# A nanobody against the Inquilinus nucleoside diphosphate kinase regulator

A lone tryptophan, just ahead of a loop carrying a proline and a serine, marks this site on the nucleoside diphosphate kinase regulator from Inquilinus. All structures and binding outcomes here are computational estimates, and none has been measured.

Target sequence: MSRSSLPKRPEIHVTAGDFDRLAALADAAADAFPAIADFLADELERAQIIDAAAAKGVVQMHSTVSYRDAETGDEHTVTLVYPEEADIEAGRLSVLTPVGVALIGLRRGQTITWVTPSGKPRNLTVTKIERAQAAA

Starting nanobody (VHH): QVQLVESGGGLVQPGGSLRLSCAASGFTFSSYVMNWYRQVPGQGLEWVTSIDIDGNTKYADSVKGRFTVSRDNPKSTVSLQMNSLKPEDTGVYYCMAEEDGPYGRPHWGQGTQVTVSS

Backbone model:
């Protein structure tokens, strides 16, 4: 009976530079996109700040990440970017999206709960992280 | 081809009412969260209200109690009843559809002008 999943919120790790820029983004988005801005702010509040040297193997801004949807078993690969750089058809996913916020700061093998626009919880698991690309 | 077409805007006196409508086509309407946004002259884009795929609604504080959003899935329409209108409600009102999924890919209408003036 009590096998219902609780939200999965593993520790996340963010570099100081990404933390600062993401916090500014959450503040800037609060009026137009309150739900996703709140989610981003909540994730940043619990993040552990790390040095760039410690960021190896952590999803950072501009990382290319593969993840598996727990409900469908489907695997997806995206490059995590800031909103002005987004182009989902080119594989660049804005951090200001439900999955984008969920991915930041995770390591391979970690599972996190994200929420659809209508409030439905979903789980994803990071399966692969490729090092961050230089900005094009 | 996804299309959203807003209608029902116009000129109204303070305290008056308007009903906006957004007709949708080119996608499975019942699977999309529907939103209303507004662009007030000299200000940024402001979220006004949402109605999700289950019919649950949310409202910005500035419009609670005065605005009511509803959807009619068989007709692929979302509506916004705006009562007790104020001059600060003046702006271009946009319908926005987003799939209830991971990427939040929005589709926008062209907007309808609402002007609240004496």
């Amino acid at each position: 009976m009590s096998r219902s999943s609780l939200p999965k919120r593993p520790e996340i790790h963010v570099t100081a530079g990404d933390f600062d820029r993401l916090a500014a983004l959450a503040d800037a988005a609060a009026d137009a996109f309150p739900a996703i801005a709140d989610f981003l702010a909540d994730e940043l509040e619990r993040a552990q700040i790390i040095d760039a040297a410690a960021a190896k193997g952590v999803v950072q801004m501009h990382s290319t990440v593969s993840y598996r949807d727990a409900e469908t078993g489907d695997e997806h690969t995206v490059t995590l970017v800031y909103p002005e750089e987004a182009d989902i058809e080119a594989g660049r996913l804005s951090v200001l999206t439900p999955v984008g916020v969920a991915l930041i700061g995770l390591r391979r093998g970690q599972t996190i709960t994200w929420v659809t626009p209508s409030g439905k919880p979903r789980n994803l698991t990071v399966t692969k992280i490729e090092r961050a690309q230089a900005a094009a | 081809q996804v299309q959203l077409v807003e209608s029902g805007g116009g000129l109204v006196q303070p305290g008056g009412s308007l009903r906006l409508s957004c007709a949708a086509s080119g996608f499975t309407f019942s699977s999309y969260v529907m939103n209303w946004y507004r662009q007030v002259p000299g200000q940024g884009l402001e979220w006004v209200t949402s109605i999700d795929i289950d019919g649950n609604t949310k409202y910005a504080d500035s419009v609670k109690g005065r605005f009511t959003v509803s959807r009619d899935n068989p007709k692929s329409t979302v509506s916004l009843q705006m009562n007790s209108l104020k001059p600060e409600d003046t702006g271009v009102y946009y319908c926005m559809a987003e799939e209830d999924g991971p990427y939040g890919r929005p589709h926008w209408g062209q907007g309808t002008q609402v002007t609240v003036s004496s």

Numbering runs sequentially along each chain, not by an antibody scheme. Each design is compared with the parent sequence, the best one so far.

## CDR3 and CDR2 at the proline-serine loop

E98V replaces a CDR3 glutamate that rests against target Pro117. With this substitution, the binder is expected to bind more tightly. Val98 keeps the contact, and the backbone of binder Ile53 gains a hydrogen bond to target Ser118. A nonpolar side chain probably suits the proline ring better than a charge does. E98V is carried forward.

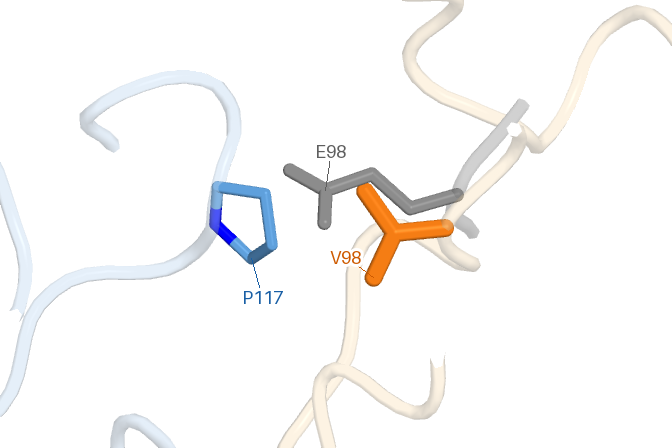
E98V beside target Pro117, with the old side chain gray, the new one orange and the target blue. These views use one predicted model apiece and draw its polar contacts as dashes; the text counts only contacts that most of the models share.

E99D+G101S changes two CDR3 residues: Glu99 grazes target Pro117, and Gly101 grazes target Pro98, Trp114 and Pro117. Next to the parent sequence, this variant is predicted to bind far worse. No reliable pose emerges to explain why, and neither substitution can be blamed alone.

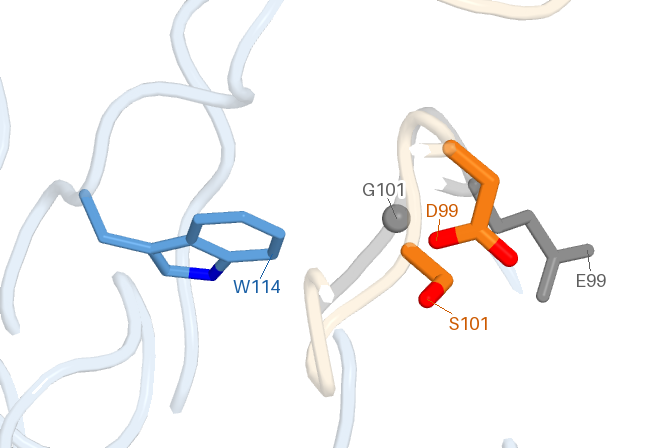
E99D+G101S, shown with target Trp114.

D52T+P106M alters Asp52 in CDR2, which lies against target Ser118, and Pro106 in CDR3, which has no lasting target contact. My prediction is that the pair strengthens binding. Thr52 stays against Ser118, while Met106 reaches target Phe33. That nonpolar contact may help, as may removing the charge at 52. Both substitutions join the parent sequence.

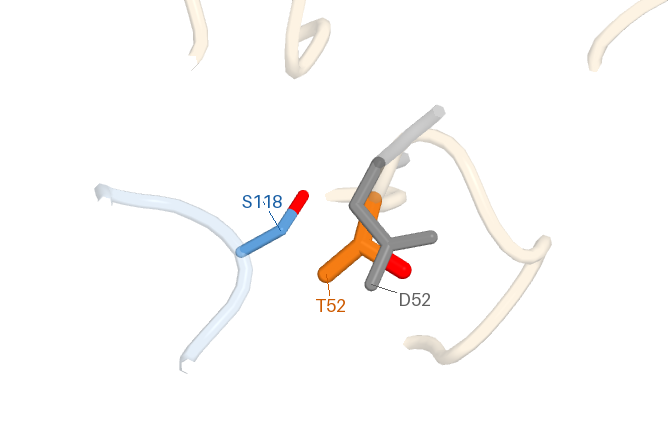
D52T beside target Ser118.

G101T changes only the glycine that brushes target Pro98, Trp114 and Pro117. The binder is now expected to bind far less tightly. Thr101 only skims Pro117. Although other contacts appear, binder Ile53 and Pro102 lose their backbone hydrogen bonds to target Ser118 and Val99, respectively. CDR3 may need glycine's small size or flexibility here.

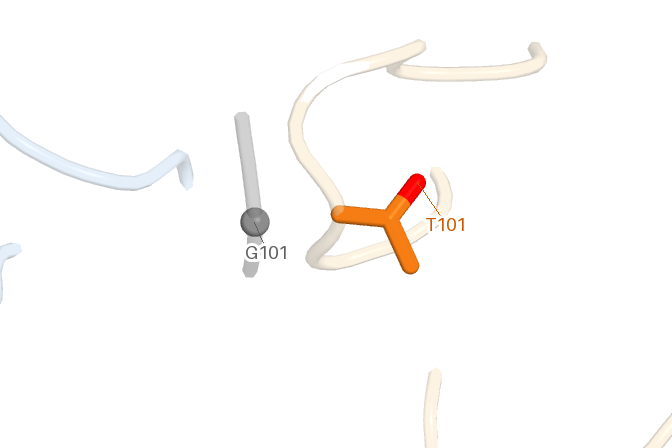
G101T, with no target residue near enough to draw.

T52H puts a ring in place of the threonine touching target Ser118. Compared with the parent sequence, the variant binds worse in the model. His52 still meets Ser118, but the neighboring binder Ile53 loses its hydrogen bond to that serine, perhaps because the ring crowds the backbone.

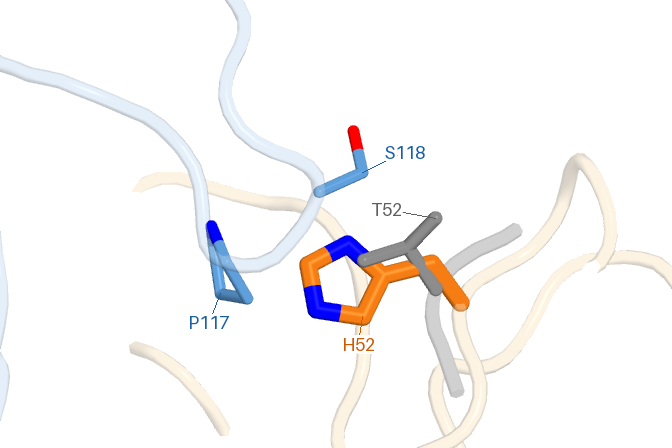
T52H with target Pro117 and Ser118.

## The patch around target Ile88

Y103F removes the hydroxyl from a CDR3 tyrosine that hydrogen-bonds to target Tyr67 and leans on Ile88 and Leu93. I expect it to leave binding about unchanged. Phe103 keeps both nonpolar partners and adds target His76, suggesting that the hydrogen bond is dispensable. The parent sequence keeps Tyr103.

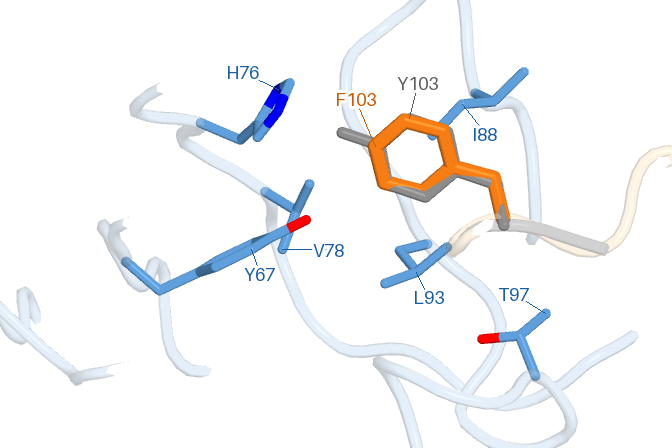
Y103F among target Tyr67, His76, Val78, Ile88, Leu93 and Thr97.

## Around target Pro117 and Ser118

V98I+G101Q enlarges the valine on target Pro117 and the glycine lightly touching target Pro98, Trp114 and Pro117. With both substitutions, the binder is expected to bind less tightly. Ile98 keeps its contact, Gln101 makes only glancing ones, and the backbone hydrogen bonds of binder Ile53 and Pro102 disappear again. The resemblance to G101T points toward position 101, although this design does not isolate it.

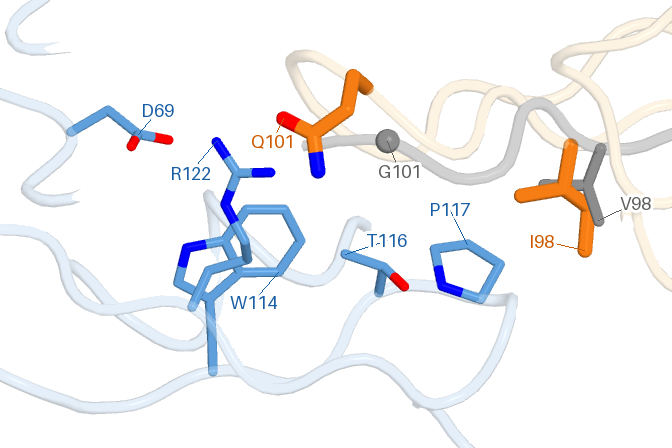
V98I+G101Q with target Asp69, Trp114, Thr116, Pro117 and Arg122.

V33L lengthens a CDR1 valine that sits against target Pro117 and Ser118. Next to the parent sequence, its predicted binding is worse. Leu33 retains only Pro117, and binder Tyr103 loses its hydrogen bond to target Tyr67. Since Y103F tolerates losing that bond, a poorer fit against the loop seems the likelier cause.

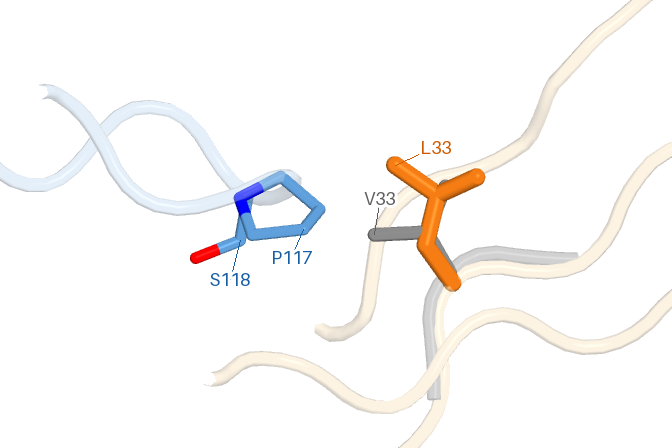
V33L beside target Pro117 and Ser118.

E99L+D100T replaces the glutamate grazing target Pro117 and the adjacent Asp100, which hydrogen-bonds to target Thr116 and to both the side chain and backbone of Ser118. My prediction is that this greatly weakens binding. The model finds no dependable pose. Threonine probably cannot reproduce the carboxylate's hydrogen bonds, though Leu99 may also contribute.

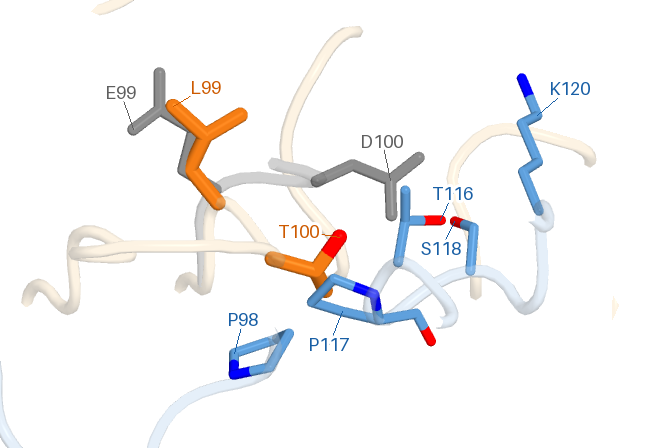
E99L+D100T laid onto the parent's pose, with target Pro98, Thr116, Pro117, Ser118 and Lys120.

D100T+Y103I changes that same aspartate, bonded to target Thr116 and Ser118, along with the tyrosine contacting target Tyr67, Ile88 and Leu93. This binder is expected to bind far less tightly, again without a convincing pose. The shared D100T is the natural suspect, but neither design tests it alone.

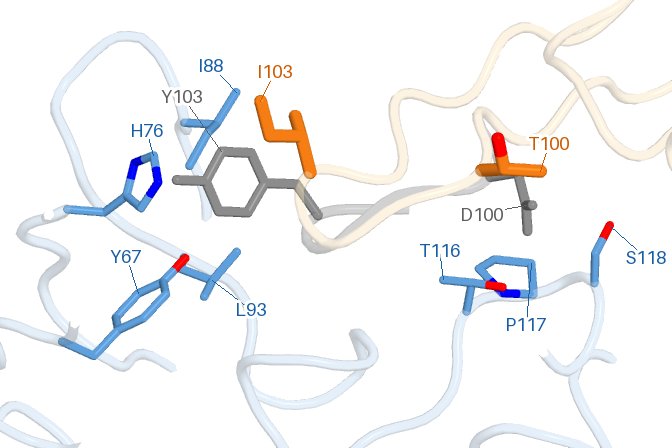
D100T+Y103I laid onto the parent's pose, with target residues including Tyr67, Ile88, Thr116 and Ser118.

G104Y places a large aromatic side chain on a CDR3 glycine that only brushes target Pro98. Relative to the parent sequence, the variant is predicted to bind far better. Tyr104 nestles against target Ile36, Thr97, Pro98 and Pro117, apparently filling a mostly nonpolar hollow.

The surroundings adjust too. Binder Trp47 gains a backbone hydrogen bond with target Asp31, and binder Tyr103 settles against target His76. Binder Tyr37 loses target Phe33, and binder Pro102 releases target Val99, so that backbone bond is evidently not essential. G104Y is carried forward.

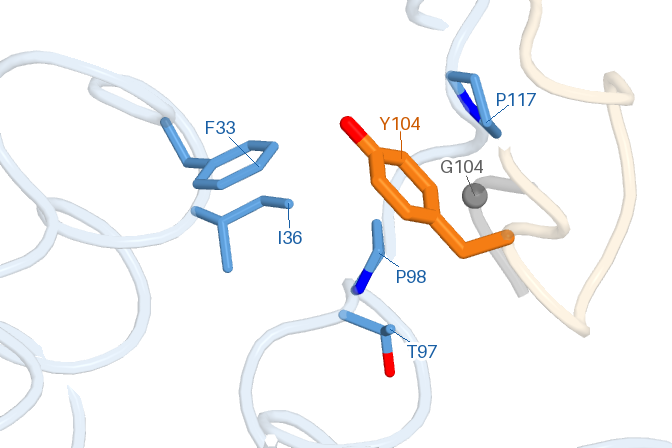
G104Y among target Phe33, Ile36, Thr97, Pro98 and Pro117.

T52S trims a methyl group from the threonine against target Ser118. My expectation is that binding stays about the same. Ser52 preserves the contact, so the methyl seems to matter little. Thr52 remains in the parent sequence.

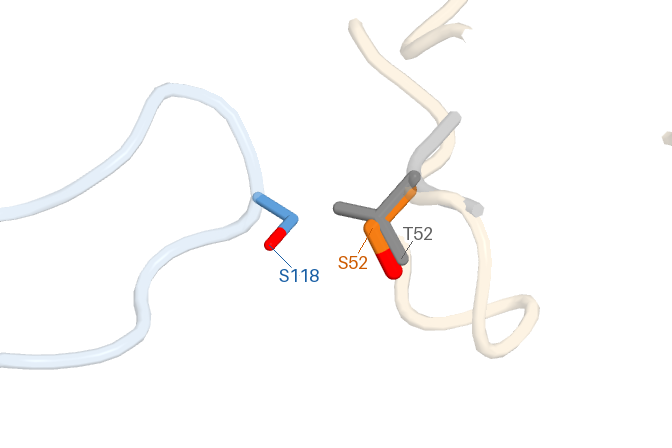
T52S beside target Ser118.

D100Y swaps the aspartate bonded to target Thr116 and Ser118 for tyrosine. With this substitution, the binder is expected to bind far less tightly, and no trustworthy pose results. This single change isolates position 100, where a bulky ring probably cannot replace a compact acceptor for the loop's hydroxyls and backbone.

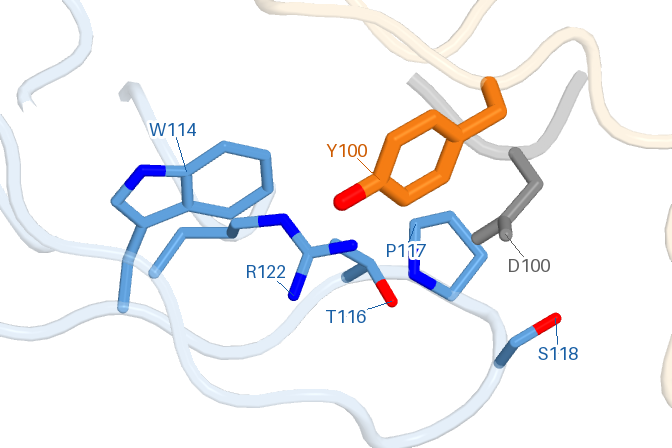
D100Y laid onto the parent's pose, with target Trp114, Thr116, Pro117, Ser118 and Arg122.

## CDR3 beside target Ile88 and Glu89

R105L replaces an arginine that forms a salt bridge with target Glu89. Next to the parent sequence, the variant is modelled as binding worse. Leu105 finds no steady partner. Binder Pro102 and Tyr103 regain their bonds to target Val99 and Tyr67, while Tyr103 leaves target His76. The missing charge pair is the likely cost.

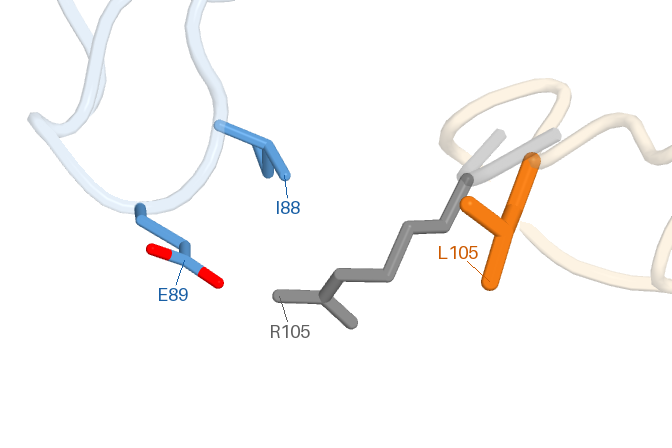
R105L with target Ile88 and Glu89.

Y103K replaces the tyrosine that now hydrogen-bonds to target His76 and rests on both it and Ile88. I predict that this leaves binding essentially unchanged. Lys103 keeps the Ile88 contact, plausibly through its hydrocarbon stem, and binder Pro102 picks up His76. A ring appears optional here, though the parent sequence retains tyrosine.

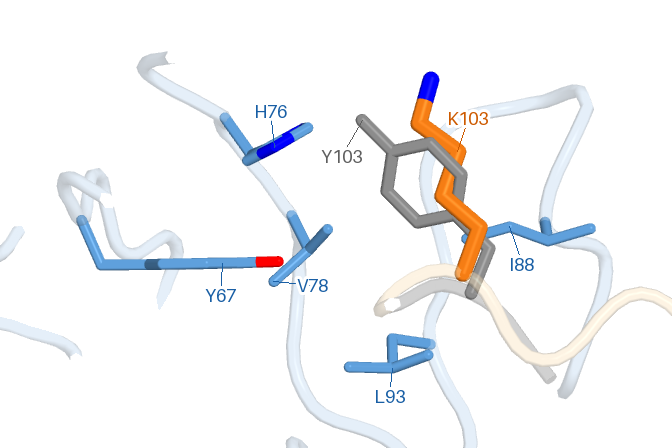
Y103K among target Tyr67, His76, Val78, Ile88 and Leu93.

## The whole interface

The best design is E98V+D52T+P106M+G104Y. It is predicted to bind far better than the starting nanobody, with a confidently modelled interface.

Final sequence: QVQLVESGGGLVQPGGSLRLSCAASGFTFSSYVMNWYRQVPGQGLEWVTSITIDGNTKYADSVKGRFTVSRDNPKSTVSLQMNSLKPEDTGVYYCMAVEDGPYYRMHWGQGTQVTVSS

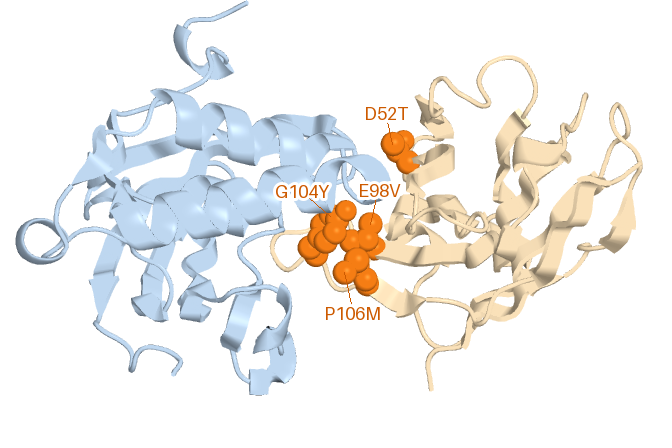
The final complex, with the target pale blue, the binder pale orange and side chains that differ from the start as orange spheres.

The predictions favor a binder that closely surrounds the target's Thr116, Pro117 and Ser118 loop. Binder Asp100 supplies hydrogen bonds, Val33 and Val98 give compact nonpolar contacts, and Tyr104 fills the space between target Ile36, Pro98 and Pro117. They also favor glycine at binder position 101, threonine or serine at 52, and Arg105 opposite target Glu89. Binder Met106 on target Phe33 may help, though it is never tested alone, and position 103 accepts tyrosine, phenylalanine or lysine.

Binder Tyr37 and Trp47 against target Ala32, and binder Asp54 paired with target Lys120, also contribute contacts but are untested. The predictions argue against replacing binder Asp100, adding a side chain at 101, enlarging positions 33 or 52, or removing the positive charge at 105.